# A nanobody against a PqqD family chaperone

A tyrosine on one strand of the target meets side chains from the starting nanobody's CDR1, framework and CDR3. That target is a lasso peptide biosynthesis PqqD family chaperone from Actinomycetes. The structures and outcomes described here come from a structural model and, though plausible, are untested by experiment.

Target sequence: MPLRPHMTLTETEQGMVLLDEASGRYWTLNATGAAVLRMLLDGDSVEDAVGTLRRRHPDSAERVTADVEAFVRSLRDAEVIVP

Starting nanobody: EVQLLESGGGLVQPGGSLRLSCAASGFTVSDYAMSWVRQAPGKGPEWVSGISGRSGTTYYADSVKGRFTISRDNSKNTLYLQMNSLRAEDTAVYYCARMDYHGLYDEMAYRGQGTLVTVSS

In silico complex, binder last:
């Protein structure tokens, strides 16, 4: 899923900042959120990203699923990523 | 009812210092991640600094690291940005923002009207 052209991605020590240059809105992703976004940009499906994170965080697998799905929904609703 | 009021901007010489304030109302500053964003004339916005709500962990863009310090005073419900060793490139309108937490990220939910900082030699 590629980023829309008006989006700027900046690496930080703790994750990433996504900036919508058209609206001035932005998101600060923690390390887990940054990892999810990289998987999606590399062509992984949402299901693949969820599966990877569930294996990394077995004690919180249910929360990871909900968090990833909400994250992707938010990015699509804000037109940050292309479906 | 959520309001963010930035103040403390002005004209300053290169190498000088300013402290920006962001007075918050309608919510408790320590319950939320907060950030500073700036926009130079004719350029896109740039994220500057952030502070997490619970841990108070601070984060900085590489362009300001070591020169700027974000902090908060919970008794005054106010966010601060201490800016030292200012450069012409720091000239911008500075905005504070409240971020809403969503597990994997924080999203900007509210932003003030901004305060202008001009660094001129």
């Amino acid at each position: 899923m590629p980023l829309r052209p008006h989006m700027t991605l900046t690496e930080t020590e703790q994750g990433m900042v996504l900036l919508d240059e058209a609206s001035g809105r932005y998101w600060t992703l923690n390390a887990t959120g940054a990892a999810v976004l990289r998987m999606l940009l590399d062509g992984d499906s949402v299901e693949d990203a969820v599966g990877t994170l569930r294996r990394r965080h077995p004690d919180s697998a249910e929360r990871v699923t909900a968090d990833v799905e909400a994250f992707v929904r938010s990015l699509r609703d804000a037109e940050v990523i292309v479906p | 009812e959520v309001q963010l009021l930035e103040s403390g901007g002005g004209l300053v010489q290169p190498g000088g210092s300013l402290r920006l304030s962001c007075a918050a109302s309608g919510f408790t500053v320590s319950d939320y991640a907060m950030s500073w964003v700036r926009q130079a004339p004719g350029k896109g916005p740039e994220w500057v600094s952030g502070i997490s709500g619970r841990s108070g962990t601070t984060y900085y863009a590489d362009s300001v690291k070591g020169r700027f310090t974000i902090s908060r005073d919970n008794s005054k419900n106010t966010l601060y940005l201490q800016m030292n060793s200012l450069r012409a490139e720091d000239t911008a309108v500075y905005y504070c923002a409240r971020m809403d937490y969503h597990g994997l990220y924080d999203e900007m939910a509210y932003r003030g009207q901004g305060t202008l900082v001009t660094v001129s030699s």

Numbering runs sequentially along each chain, without an antibody scheme.

## Step 1: Y105→A

Binder Y105, in CDR3, lies against target W27, L29 and F71 and hydrogen-bonds to S74. With alanine there, the nanobody is predicted to bind worse than the start. It has no reliable placement, probably because a methyl group cannot fill the ring's space between strand and helix.

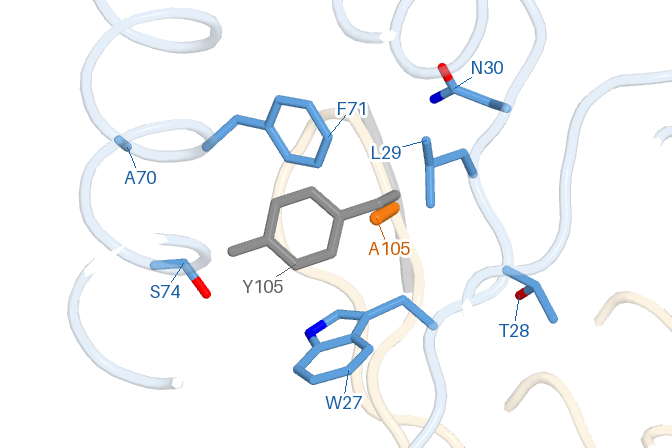
Y105→A near target W27, L29, F71 and S74, with the old side chain gray, the new one orange and target residues blue. In every panel, a dashed line is a polar contact in that particular model; the discussion ignores those that don't recur across predictions.

## Step 2: Y59→R + Y105→L

Arginine replaces CDR2's Y59, which touches target Q14, while leucine replaces the Y105 ring. The pair underperforms the start in silico. No convincing complex emerges; hydrophobicity alone may be insufficient at 105, though the arginine could also be responsible.

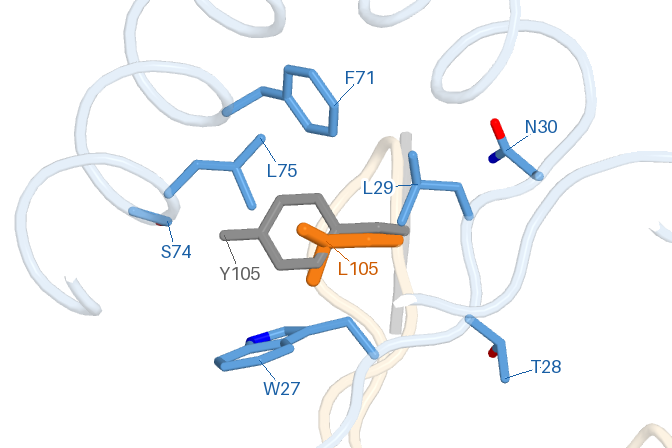
Y105→L beside target W27, L29 and F71.

## Step 3: M99→V + D106→T

In CDR3, M99 rests on target Y26, and D106 pairs its backbone with target T28. These edits together are predicted to be deleterious. The new contacts are uncertain, but valine may fall short of Y26, and threonine removes a charge.

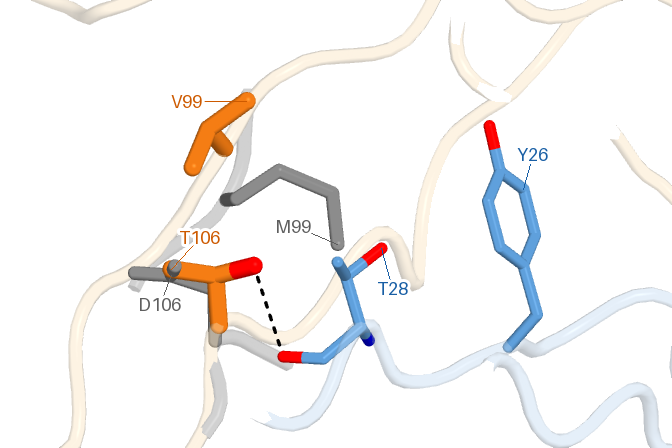
M99→V + D106→T with target Y26 and T28.

## Step 4: D106→E + E107→D

This swap lengthens binder D106, opposite target T28, and shortens binder E107, which forms a salt bridge with target R25 and touches W27. It is expected to reduce affinity, so the start remains the best design so far. The binding geometry is unresolved, but with charge conserved, side-chain reach is a likely cause.

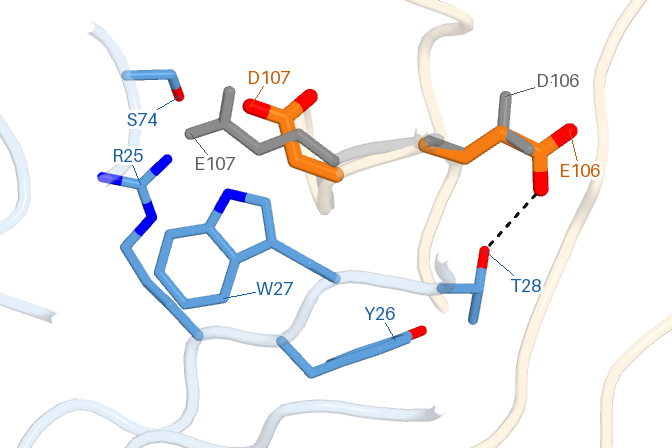
D106→E + E107→D near target R25, W27 and T28.

## Step 5: E107→Y + M108→E

Tyrosine replaces the acid paired with target R25, and glutamate replaces CDR3's M108, which lies against target R25 and Y26. The variant outperforms the start in silico and is carried forward.

Binder Y107 contacts target R25 and W27. Binder E108 keeps the backbone pairing with target Y26 and gains a backbone-mediated hydrogen bond with R25. Target Y26 also trades its contact with binder S35 for hydrogen bonds to the framework backbone at 45–47. An acid may suit this polar neighborhood, although neither edit is tested alone.

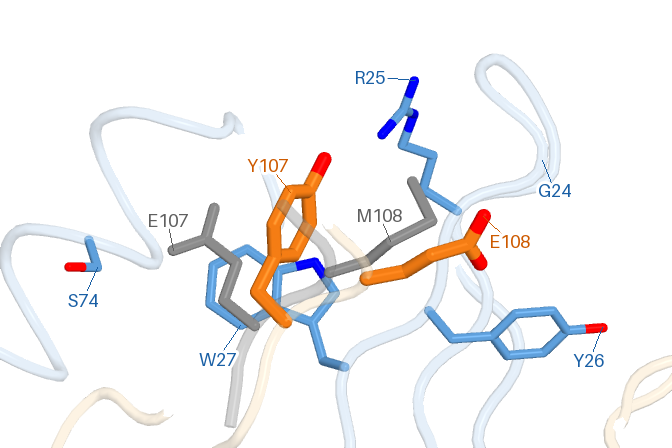
E107→Y + M108→E alongside target R25, Y26 and W27.

## Step 6: L104→I + Y107→E

CDR3's L104 pairs its backbone with target N30 and nestles among the target's helical T32, G33, D67, V68 and F71. It becomes isoleucine, while binder Y107, against target R25 and W27, returns to glutamate. The combination is predicted to bind better and becomes the best design so far.

Isoleucine keeps leucine's partners, whereas E107 regains the salt bridge with target R25 and hydrogen-bonds to S74. Those polar contacts seem the likelier source of the gain.

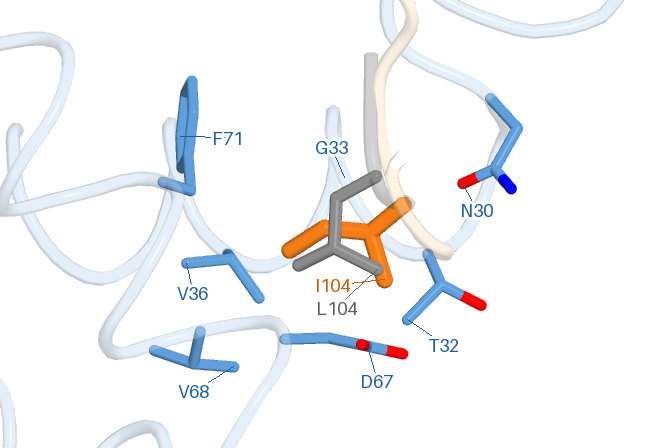
L104→I among target N30, T32, G33, D67, V68 and F71.

## Step 7: Y59→L + Y105→R

Binder Y59 now touches target T12, and Y105 still covers target W27, L29 and F71. Replacing them with leucine and arginine is expected to reduce affinity sharply. The nanobody cannot be placed with confidence, plausibly because a charge is costly on that nonpolar patch, though losing the ring at 59 may contribute.

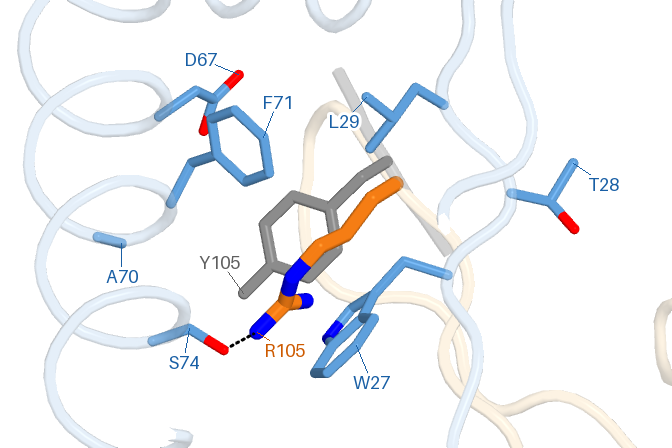
Y105→R facing target W27, L29 and F71.

## Step 8: S35→F

The small S35 of CDR1 sits against target Y26. Phenylalanine here is predicted to be strongly deleterious. No dependable arrangement results, suggesting that another ring overcrowds the space around Y26.

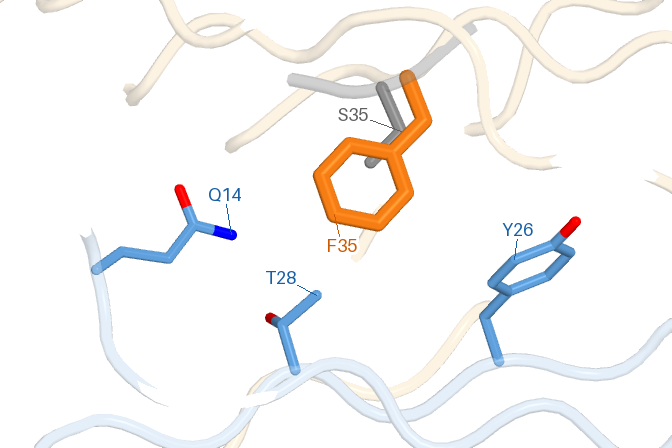
S35→F near target Q14, Y26 and T28.

## Step 9: V29→I + E108→I

CDR1's V29 has no lasting target contact, while binder E108 now touches and hydrogen-bonds to target Y26. With isoleucine at both, the variant underperforms the best design so far in silico. Binder I29 still has no steady partner, and I108 lies against target R25 and Y26, pairing with the latter's backbone. Losing the acid may outweigh this packing.

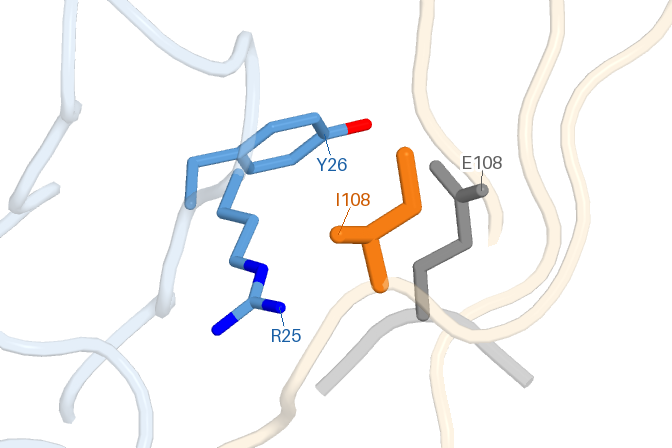
E108→I beside target R25 and Y26.

## Step 10: G103→R + Y105→G

CDR3's G103, whose backbone hydrogen-bonds to target N30, gains a long side chain, and Y105 loses the ring that meets target W27, L29 and F71. This design is predicted to bind far worse. Its contacts are undetermined, but the missing ring is a likely factor, as in step 1.

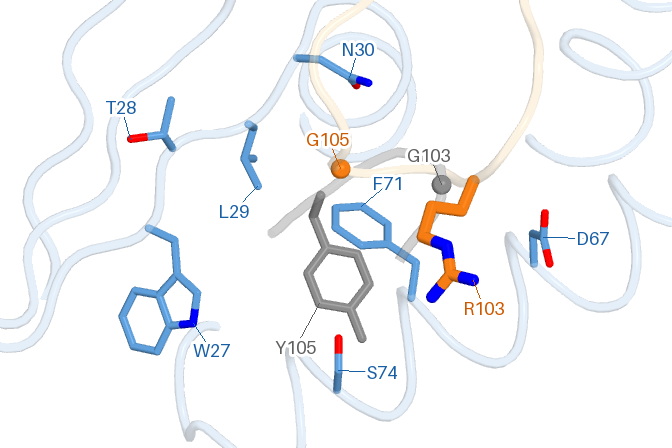
G103→R + Y105→G near target W27, L29, N30 and F71.

## Step 11: M99→V + I104→H

Valine shortens binder M99 beside target Y26, and histidine replaces I104 against the target's helices. A large reduction in affinity is expected. The model settles on no clear complex. A polar ring may fit poorly beside target V68 and F71, but M99→V also features in the loss at step 3.

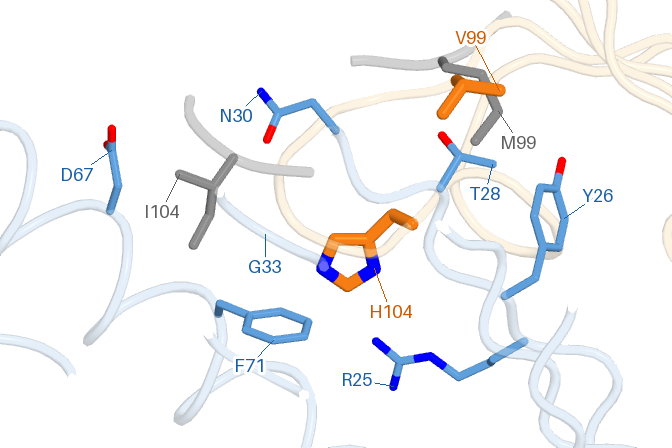
M99→V + I104→H, laid onto the earlier design's pose, near target Y26, N30, D67 and F71.

## Step 12: D106→Y + E108→M

Two binder acids are removed: D106, backbone-paired with target T28, and E108, hydrogen-bonded to target Y26. In silico, the variant underperforms by a wide margin.

Binder Y106 keeps the pairing, and M108 contacts target G24, R25 and Y26, but CDR2 loses its contacts with target T12 and Q14. That loss, the missing charges or tyrosine's bulk could each contribute.

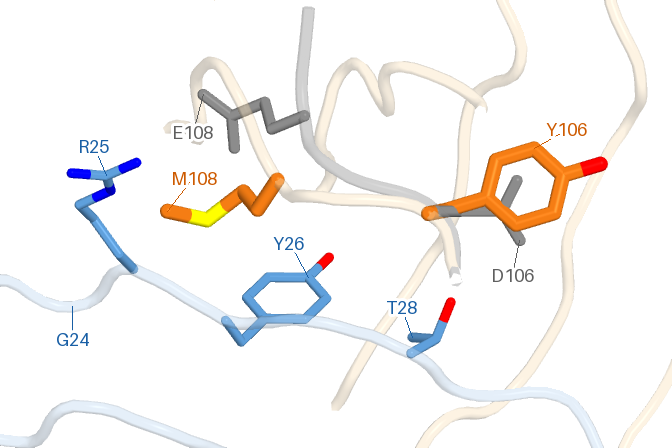
D106→Y + E108→M along target G24, R25, Y26 and T28.

## Step 13: G103→I + I104→V

Binder G103 and I104 both hydrogen-bond to target N30 through their backbones, and I104 reaches the helices. Enlarging the first and trimming the second is predicted to be highly deleterious. No trustworthy placement is found; the loop may need glycine's flexibility, or valine may leave a gap.

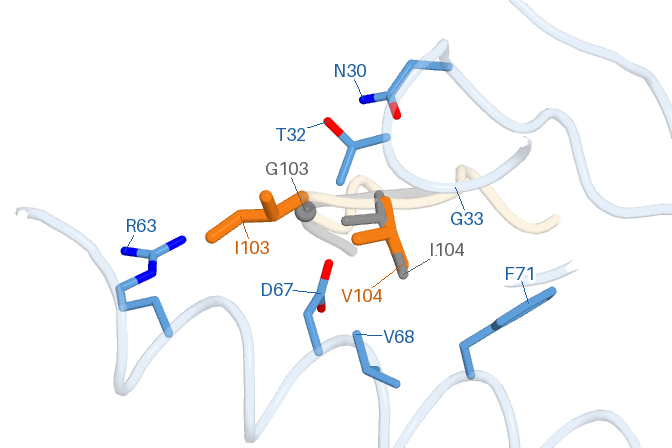
G103→I + I104→V near target N30, D67, V68 and F71.

## Step 14: D106→N + E108→M

The binder acids facing target T28 and Y26 now become asparagine and methionine. The result is predicted to bind worse than the best design so far.

Binder N106 adds a hydrogen bond to target T28, and M108 rests on target R25 and Y26. However, contacts with target T12 and Q14 disappear, as does that between binder I104 and target F71. The milder loss than in step 12 suggests that asparagine suits 106 better than tyrosine does.

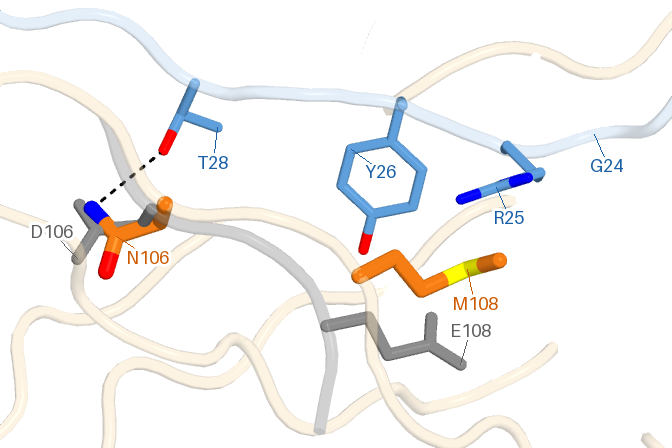
D106→N + E108→M beside target R25, Y26 and T28.

## Step 15: I104→L

Binder I104, set against the target's helices, reverts to leucine. The edit is predicted to be neutral, and isoleucine stays. Leucine keeps the same partners and adds target V36, while binder E107 loses its bond to target S74. Either isomer seems to fit, which points to Y107→E as the useful edit in step 6.

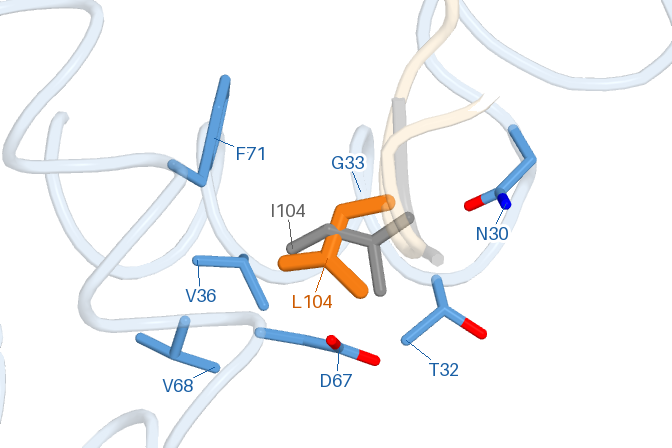
I104→L among target G33, V36, V68 and F71.

## Step 16: T58→P

CDR2's T58 makes no persistent contact with the target. Proline in its place is expected to enhance affinity and is kept. It has no steady partner either, so contacts do not explain the gain. It may stiffen the backbone between binder T57 and Y59, which both touch the target.

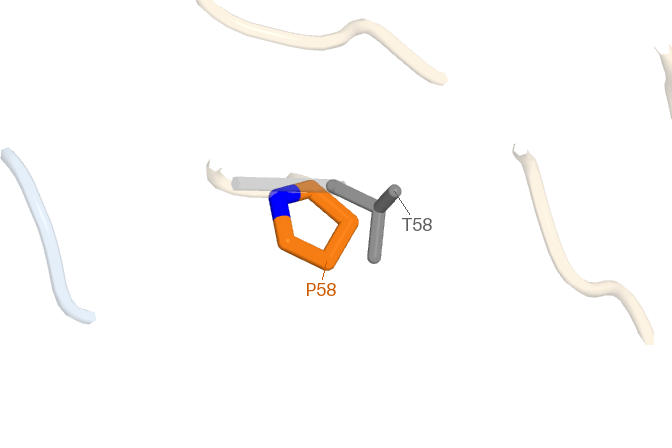
T58→P, with no target residue close enough to be drawn.

## The final design and what the target favors

The best design overall carries T58→P + L104→I + M108→E. It is predicted to bind far better than the start, with moderate confidence in the modelled interface.

Final nanobody: EVQLLESGGGLVQPGGSLRLSCAASGFTVSDYAMSWVRQAPGKGPEWVSGISGRSGTPYYADSVKGRFTISRDNSKNTLYLQMNSLRAEDTAVYYCARMDYHGIYDEEAYRGQGTLVTVSS

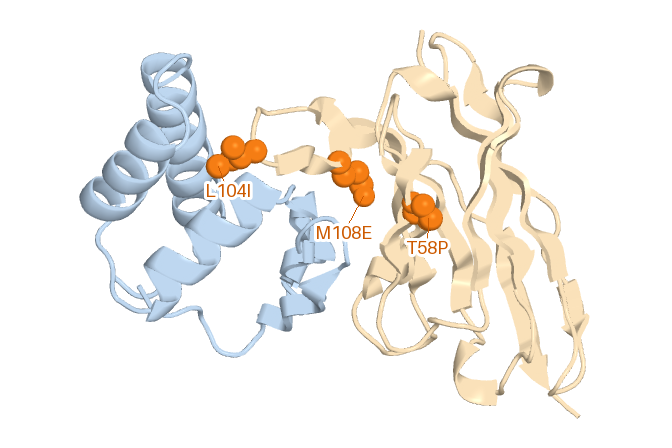
The whole final complex, with the target pale blue, the binder pale orange and side chains that differ from the start as orange spheres.

The predictions favor a CDR3 that pairs its backbone with target T28 and N30, sets isoleucine or leucine at 104 against the helices, and lays tyrosine at 105 over target W27, L29 and F71. They also favor an acidic run, although the evidence comes from paired edits: aspartate at 106, glutamate at 107 to reach target R25, and glutamate at 108 beside target Y26.

Around target Y26, the preferred binder keeps a small S35 together with V37, W47 and M99. In CDR2, it has proline at 58 between the residues that meet target T12 and Q14. The predictions argue against bulk at 35 and removal of the ring at 105, and more tentatively against large side chains at 103, a polar or shorter one at 104, and loss of the acids.